# Mutating a nanobody against a DUF4365 domain-containing protein

The starting design was a 112-residue nanobody (VHH) directed at a DUF4365 domain-containing protein from Actinomycetes.

Target sequence: MRVLLYDAHIMQQKPTSSPTGQQKEWFSRTFLVGVAAAAGYPVEIRLNDVNGVDATVHDGGIQTDWQLKGTSAPEFSEDGETLYFDLDVRTYNLFIGDRNASAFLGVVLMPPDPRHWTATSRRSLNLRHGGYWQKITGMPATTNTSSIRIHLPMNQRLSPDEIRAIMTDERKRICA

Starting nanobody: EVQLVESGGGLVQAGGSLRLSCVASGIDISDDFMAWYRQPPGNERDWVATILYSSTEYADSVKGRFTVSRDNAKNTLYLQMNSLEPEDTATYYCWDFDDFIWGQGTLVTVSS

The two are predicted to dock like this:
């Protein structure tokens, strides 16, 4: 498993108080893997995808493609009900187009210090704090040259029920 | 009932100081990832500061002027705001990342 070998080498290094972008990326992926597994779906991690796909969630022959991002300083809409994230235009353009698998953005909120990303007790392992999603495929084209602000409703949580609904909708789209 | 209630806002002249409080009830925020946000009139909620245990971070625009802290015995989060500028005029909200709760907000107006 190429992902495990690369991650094993990285995981031998002690985390710092100022996490690298790679460290944030791997932590963010755990949220999708956890909720997808709890929903009964295996997840394929993509180590070197030039098309911006970090992971693919599988339900037999039905797939959804995901980019996962982490932030410790999120921005919110005026009413506080929408999370904002600035996605690079290259990934956006690849995600909005005609695709076999619909493409999604997941954004995970985390503390700035990786020593606080997990809380471990005798009874549980908590990952801090939560993830949100937005479907990018089907969004309109943009004239932006660098980044585009994606709106992620706070009621679109990365959860097993939400992943199940997403995969059900994708099956309906493909089999219709 | 779970809620966060901000207080301490008001009218202050440029160069002045204010201390905001956010009192939590119905939940214990001692181990929670907490933040202050501010919303200038008609705008989005902008991040100001975060705190988790003793770890703090600040937006560049407030670094060196604002200090976030907490008093776990009082279940209260604070924002000490010094050297206030008219651009600091906003409604200030506390946010709890663990419980996904906003406070009601407290208005700070900085006159020139």
């Amino acid at each position: 498993m190429r992902v495990l070998l690369y991650d094993a080498h990285i995981m031998q290094q002690k985390p710092t108080s100022s996490p690298t972008g790679q460290q944030k990326e791997w932590f963010s992926r755990t949220f999708l893997v956890g909720v997808a597994a709890a929903a009964g779906y295996p997840v394929e991690i993509r180590l070197n995808d030039v098309n911006g796909v970090d992971a693919t969630v599988h339900d037999g022959g039905i797939q959804t493609d995901w980019q996962l991002k982490g932030t410790s300083a999120p921005e919110f809409s005026e009413d506080g009900e929408t999370l904002y994230f600035d996605l690079d235009v290259r990934t956006y353009n690849l995600f909005i187009g005609d695709r076999n698998a619909s493409a999604f953005l997941g954004v995970v909120l985390m503390p700035p210090d990786p020593r606080h990303w997990t809380a471990t007790s005798r009874r549980s392992l908590n990952l801090r704090h939560g993830g949100y999603w937005q479907k990018i495929t089907g969004m309109p084209a943009t004239t932006n040259t660098s980044s585009i602000r994606i709106h992620l409703p706070m009621n679109q949580r990365l959860s097993p029920d939400e992943i199940r609904a997403i995969m059900t909708d994708e099956r309906k789209r493909i089999c219709a | 009932e779970v809620q966060l209630v901000e207080s301490g806002g008001g009218l202050v002249q440029a160069g002045g100081s204010l201390r905001l409080s956010c009192v939590a009830s119905g939940i214990d925020i001692s181990d929670d990832f907490m933040a202050w946000y501010r919303q200038p009139p008609g705008n989005e909620r902008d991040w100001v500061a975060t705190i988790l245990y003793s770890s703090t971070e600040y937006a560049d625009s407030v670094k060196g002027r604002f200090t976030v802290s907490r008093d776990n015995a009082k279940n209260t989060l604070y924002l000490q705001m010094n050297s206030l500028e008219p651009e600091d005029t906003a409604t200030y909200y506390c946010w709890d990342f663990d419980d996904f709760i906003w406070g009601q907000g407290t208005l700070v107006t900085v006159s020139s």

All structures and outcomes here came from computational prediction, and binding was never measured. Numbering is sequential along each chain rather than following an antibody scheme.

The nanobody's framework lay along the target's loop from A73 to G80, with binder Y37, Q39, R45 and W102 hydrogen bonding to its backbone. Binder E44 formed a salt bridge with target R149. CDR1 and CDR2 covered the region around target P111, P112 and H116, while CDR3 reached P74, L109, H129, Y132 and M154. Every mutation was made in the binder and compared with the current lead, initially the starting design.

## Round 1: F97->L

F97->L in CDR3 was predicted to weaken binding. The phenylalanine had rested against target P74, L109 and H129, and with leucine the complex could not be modelled confidently. A smaller, branched side chain may cover this largely nonpolar patch less well than a flat ring.

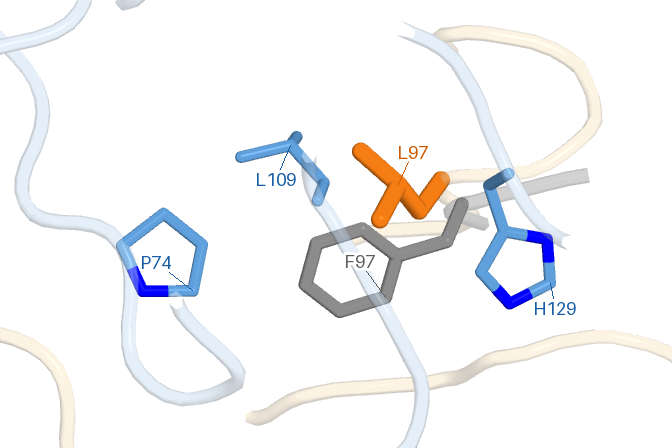
F97->L beside target P74, L109 and H129, with the old side chain gray, the new one orange and target residues blue. Only one of the repeated predictions is pictured each time, with dashes for its possible hydrogen bonds; the text goes by what most predictions agree on, which may be fewer bonds.

## Round 2: S55->R

The CDR2 mutation S55->R scored below the current lead. Serine had only grazed target D113 and H116. Arginine could in principle pair with D113, but no reliable binding mode emerged, perhaps because a long side chain is hard to accommodate at this edge.

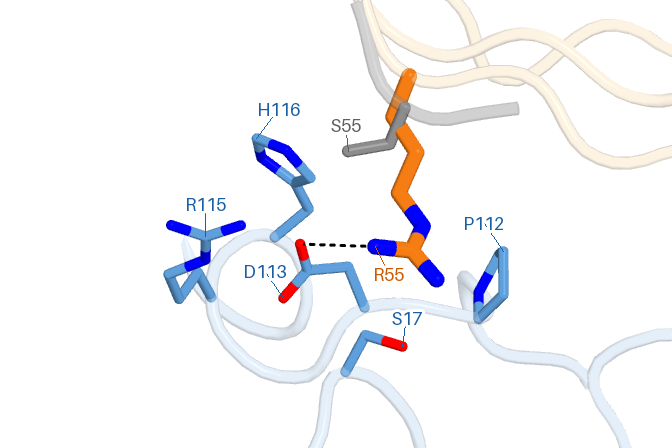
S55->R with target P112, D113, R115 and H116.

## Round 3: F100->Y

F100->Y in CDR3 left predicted binding about the same and was not kept. Phenylalanine had contacted target Y132 and M154, whereas tyrosine retained only Y132. The contact with M154 apparently mattered little.

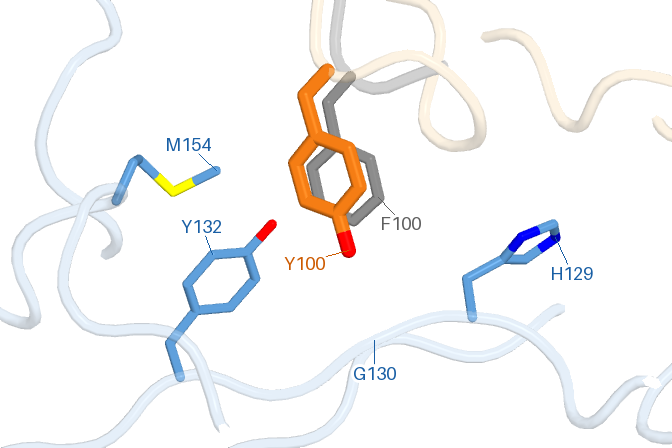
F100->Y with target H129, Y132 and M154.

## Round 4: D98->S

With D98->S, also in CDR3, predicted binding weakened. The aspartate had made only glancing contact with target H129, and the serine variant had no dependable placement. So light a contact does not explain the loss, although the aspartate might help shape the loop.

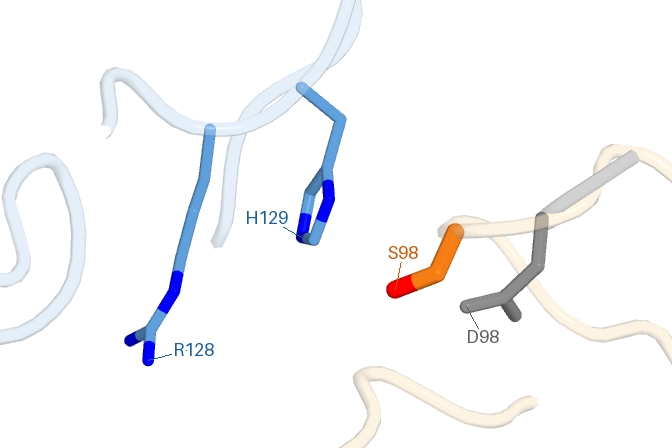
D98->S with target R128 and H129.

## Round 5: S55->Y

S55->Y scored below the current lead. It put a bulky ring where serine had brushed target D113 and H116, and the docking became uncertain. Together with the arginine result, this suggested that the position favors a small residue.

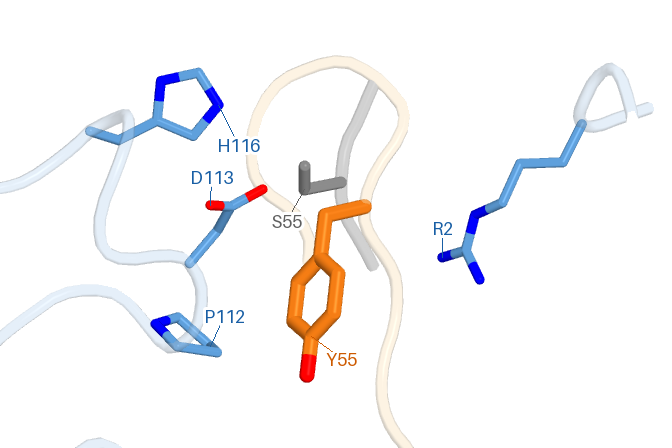
S55->Y with target P112, D113 and H116.

## Round 6: D98->T

D98->T was predicted to weaken binding. Threonine, like serine, removed the negative charge beside target H129, and the model again failed to settle on an arrangement. A short hydroxyl-bearing side chain seemed a poor substitute for the carboxylate.

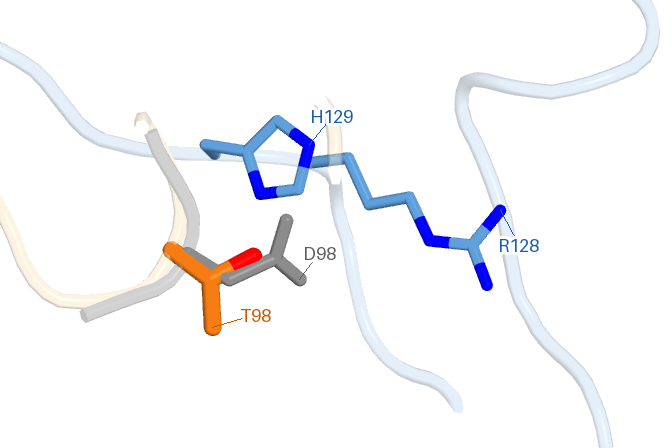
D98->T with target R128 and H129.

## Round 7: L52->S

L52->S in CDR2 scored level with the current lead, so leucine stayed. Leucine had leaned on target P111 and H116, while serine only skimmed these and P112. Elsewhere, binder F33 gained target S72, binder T50 gained P112, and binder W47 made a backbone hydrogen bond to E75. Binder R45 lost target D79, and binder F97 lost H129. These shifts may have roughly cancelled.

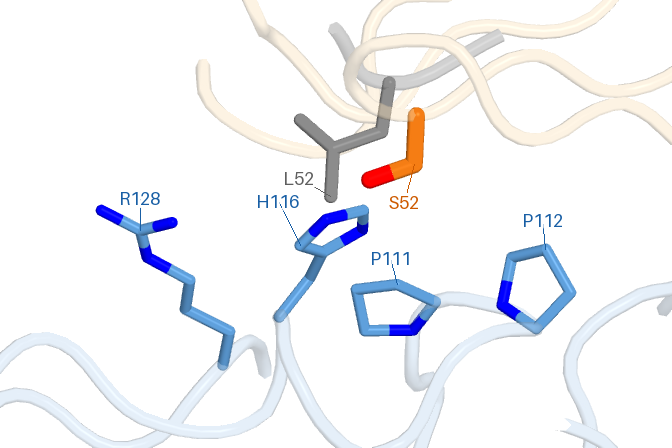
L52->S with target P111, P112 and H116.

## Round 8: F33->Y

Predicted binding fell with F33->Y in CDR1. Phenylalanine had nestled among target M110, P111, P112 and H129, and the tyrosine variant could not be positioned with confidence. Its hydroxyl may have been costly to bury against this mostly nonpolar surface.

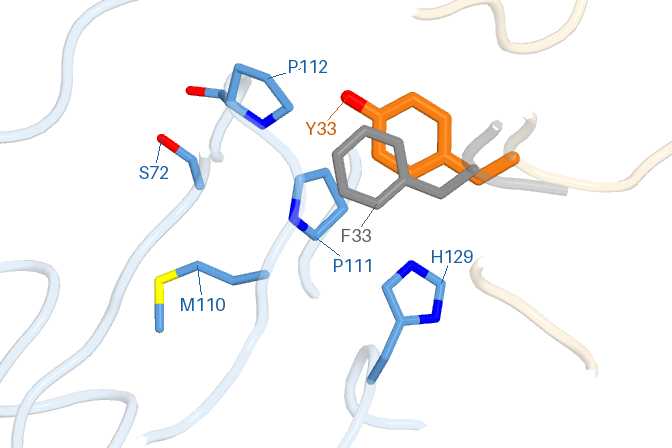
F33->Y with target M110, P111, P112 and H129.

## Round 9: D98->E

D98->E scored below the current lead. Glutamate preserved the charge next to target H129 but added a methylene group, and the resulting complex was unreliable. Charge alone was evidently not enough, suggesting that aspartate's particular length and geometry mattered.

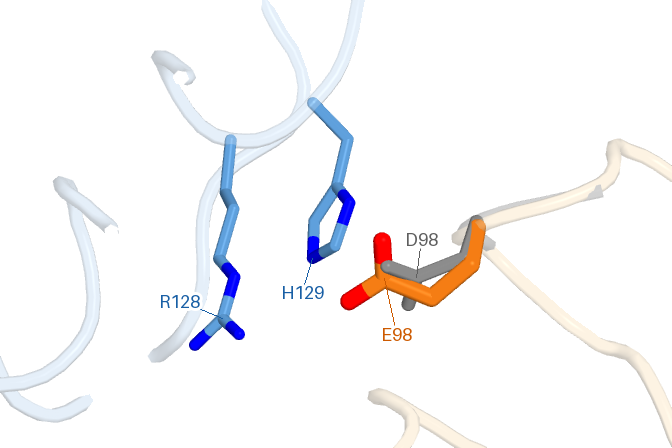
D98->E with target R128 and H129, the variant overlaid on the earlier design's pose.

## Round 10: F33->I

F33->I was predicted to weaken binding. Isoleucine remained hydrophobic but lacked the ring that had met target M110, P111, P112 and H129, and no convincing complex formed in the model. Prolines and histidines often stack against aromatic faces, which isoleucine cannot supply.

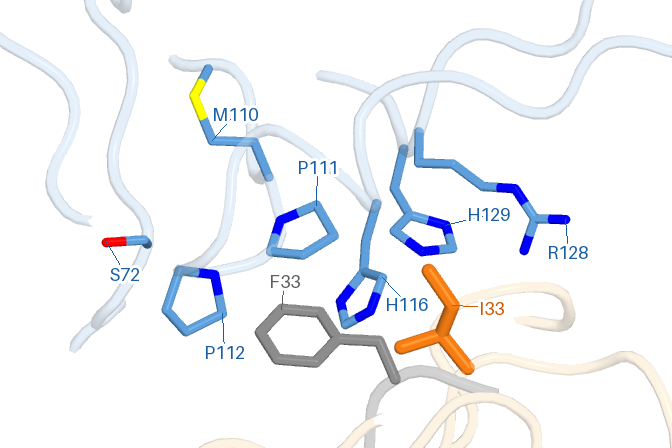
F33->I with target M110, P111, P112 and H129.

## Round 11: F33->L

The F33->L variant scored below the current lead, and its position on the target was also uncertain. Leucine branches farther from the backbone than isoleucine, so the target's M110 to P112 stretch probably needed a broad, flat partner rather than a different branching pattern.

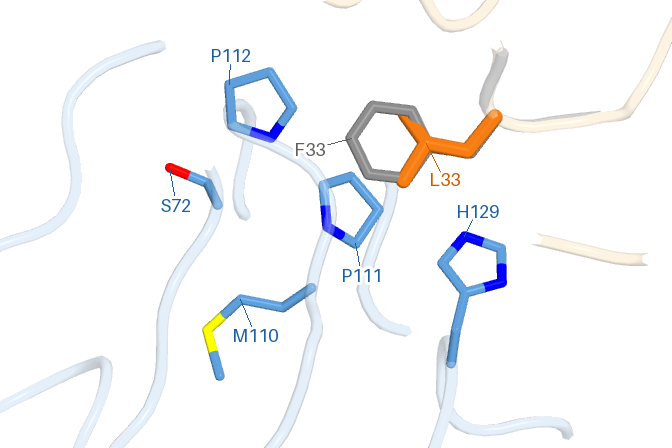
F33->L with target M110, P111, P112 and H129.

## Round 12: Y53->T

Y53->T in CDR2 weakened predicted binding. Tyrosine had lain against target H116 and hydrogen bonded to R128, while threonine yielded no trustworthy model. It carries a hydroxyl too, but is probably too short to serve both partners.

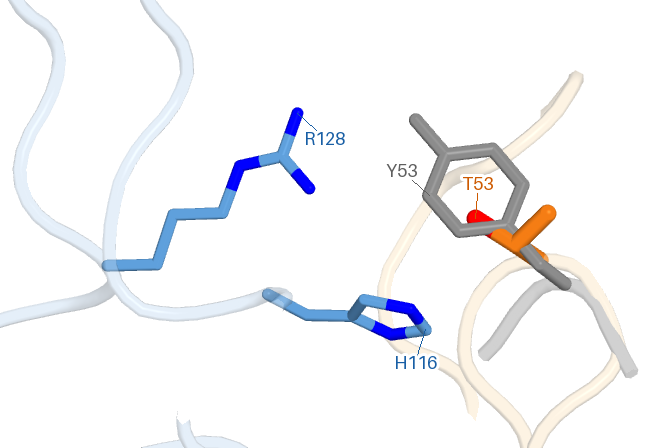
Y53->T with target H116 and R128.

## Round 13: F97->Y

F97->Y scored below the current lead. Although it kept the ring that had faced target P74, L109 and H129, the binding mode was poorly defined. Taken with the leucine result, this implied a preference for an aromatic ring without a polar tip.

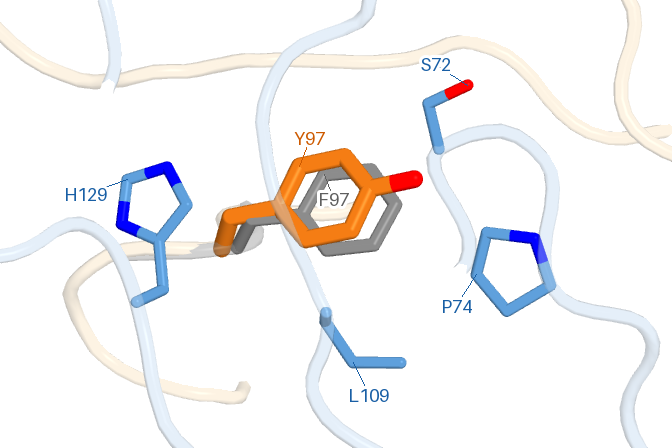
F97->Y with target P74, L109 and H129.

## Round 14: Y53->W

Binding was predicted to weaken with Y53->W. Tryptophan offered a larger ring to target H116 but lacked tyrosine's hydroxyl for R128, and the variant could not be docked reliably. The site appeared to need ring and hydroxyl together.

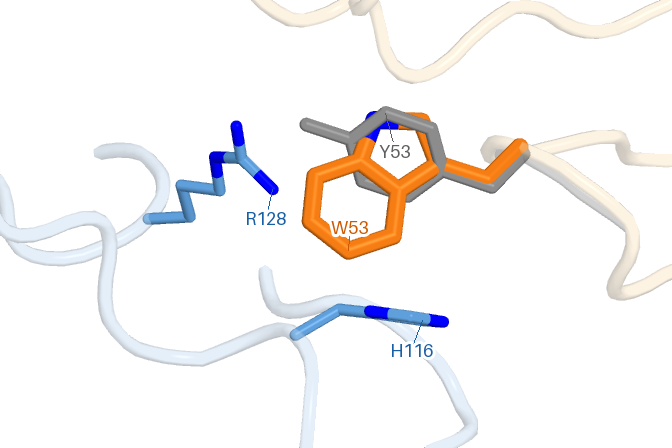
Y53->W with target H116 and R128.

## Round 15: F33->W

F33->W was predicted to strengthen binding greatly and became the current lead. Tryptophan kept phenylalanine's contacts with target M110, P111, P112 and H129 and extended to S72 and L109. Binder T50 also came to rest on target P112, while binder F97 lost H129. The broad indole probably filled the site more completely, without the hydroxyl of tyrosine or the reduced surface of leucine and isoleucine.

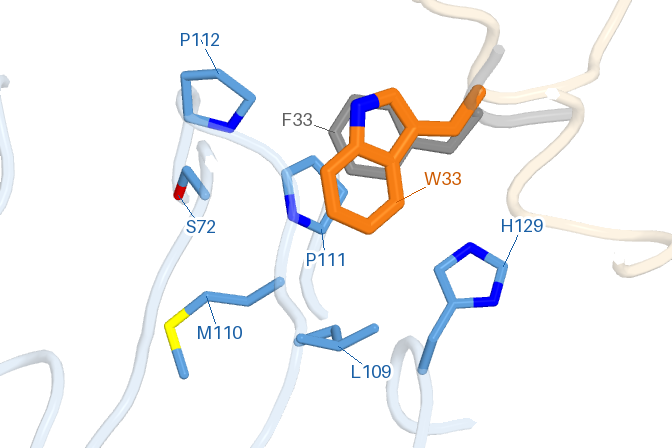
F33->W with target S72, L109, M110, P111, P112 and H129.

## Round 16: F100->L

F100->L scored far above the current lead and was carried forward alongside W33. Phenylalanine had pressed against target Y132 and M154, whereas leucine made only faint contact with Y132 and R157. The contacts do not explain this gain. Since tyrosine had been neutral here, one possibility is that removing the ring let CDR3 settle more comfortably.

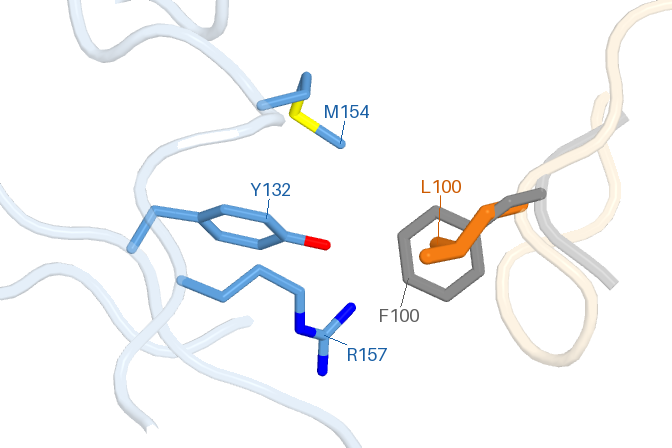
F100->L with target Y132, M154 and R157.

## Round 17: W33->I

W33->I scored far below the current lead and was discarded. Tryptophan had spanned target S72, L109 to P112 and H129, and with isoleucine the model lost confidence in the complex. As in round 10, a compact aliphatic group seemed unable to replace the aromatic surface.

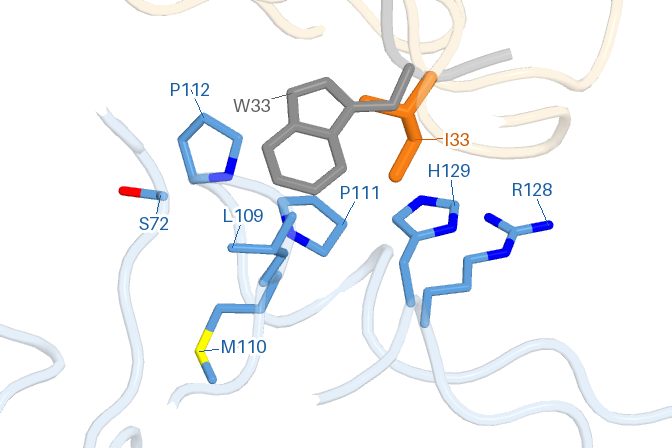
W33->I with target S72, L109, M110, P111, P112 and H129.

## The final design and what the target favors

The best design overall came from round 16 and carried F33->W and F100->L. It scored far above the starting design, with a confidently predicted interface.

Final nanobody: EVQLVESGGGLVQAGGSLRLSCVASGIDISDDWMAWYRQPPGNERDWVATILYSSTEYADSVKGRFTVSRDNAKNTLYLQMNSLEPEDTATYYCWDFDDLIWGQGTLVTVSS

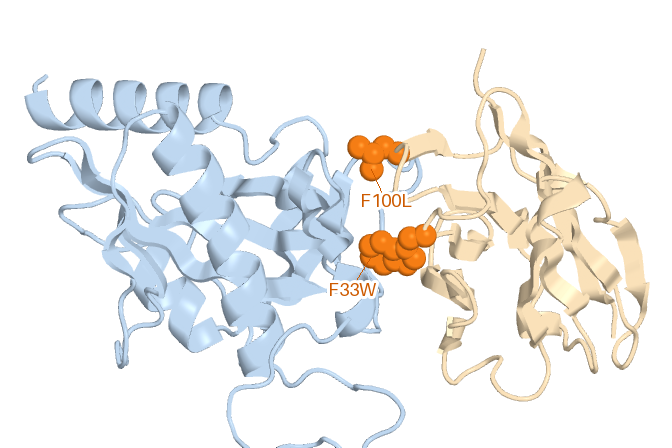
The whole final complex, with the target pale blue, the binder pale orange and side chains that differ from the start as orange spheres.

The predictions favor a large aromatic at binder position 33, with tryptophan covering the target's L109 to P112 stretch, S72 and H129. They also favor phenylalanine at binder 97 against target P74 and L109, and tyrosine at binder 53 to link target H116 and R128. Aspartate was preferred at binder 98, which rested against target H129 in the final model. Leucine outscored both aromatics at binder 100, while binder 52 accepted leucine or serine.

The framework's hydrogen bonds to the target's P74 to G80 backbone and the salt bridge from binder E44 to target R149 persisted, but these framework residues were never mutated. Nor was binder D46, which, like E44, lay near the like-charged target E75.

The predictions argue against aliphatic residues or an added hydroxyl at binder 33 and 97, bulky residues at 55, and even conservative replacement of D98. At binder 53, they disfavor giving up either the ring or the hydroxyl.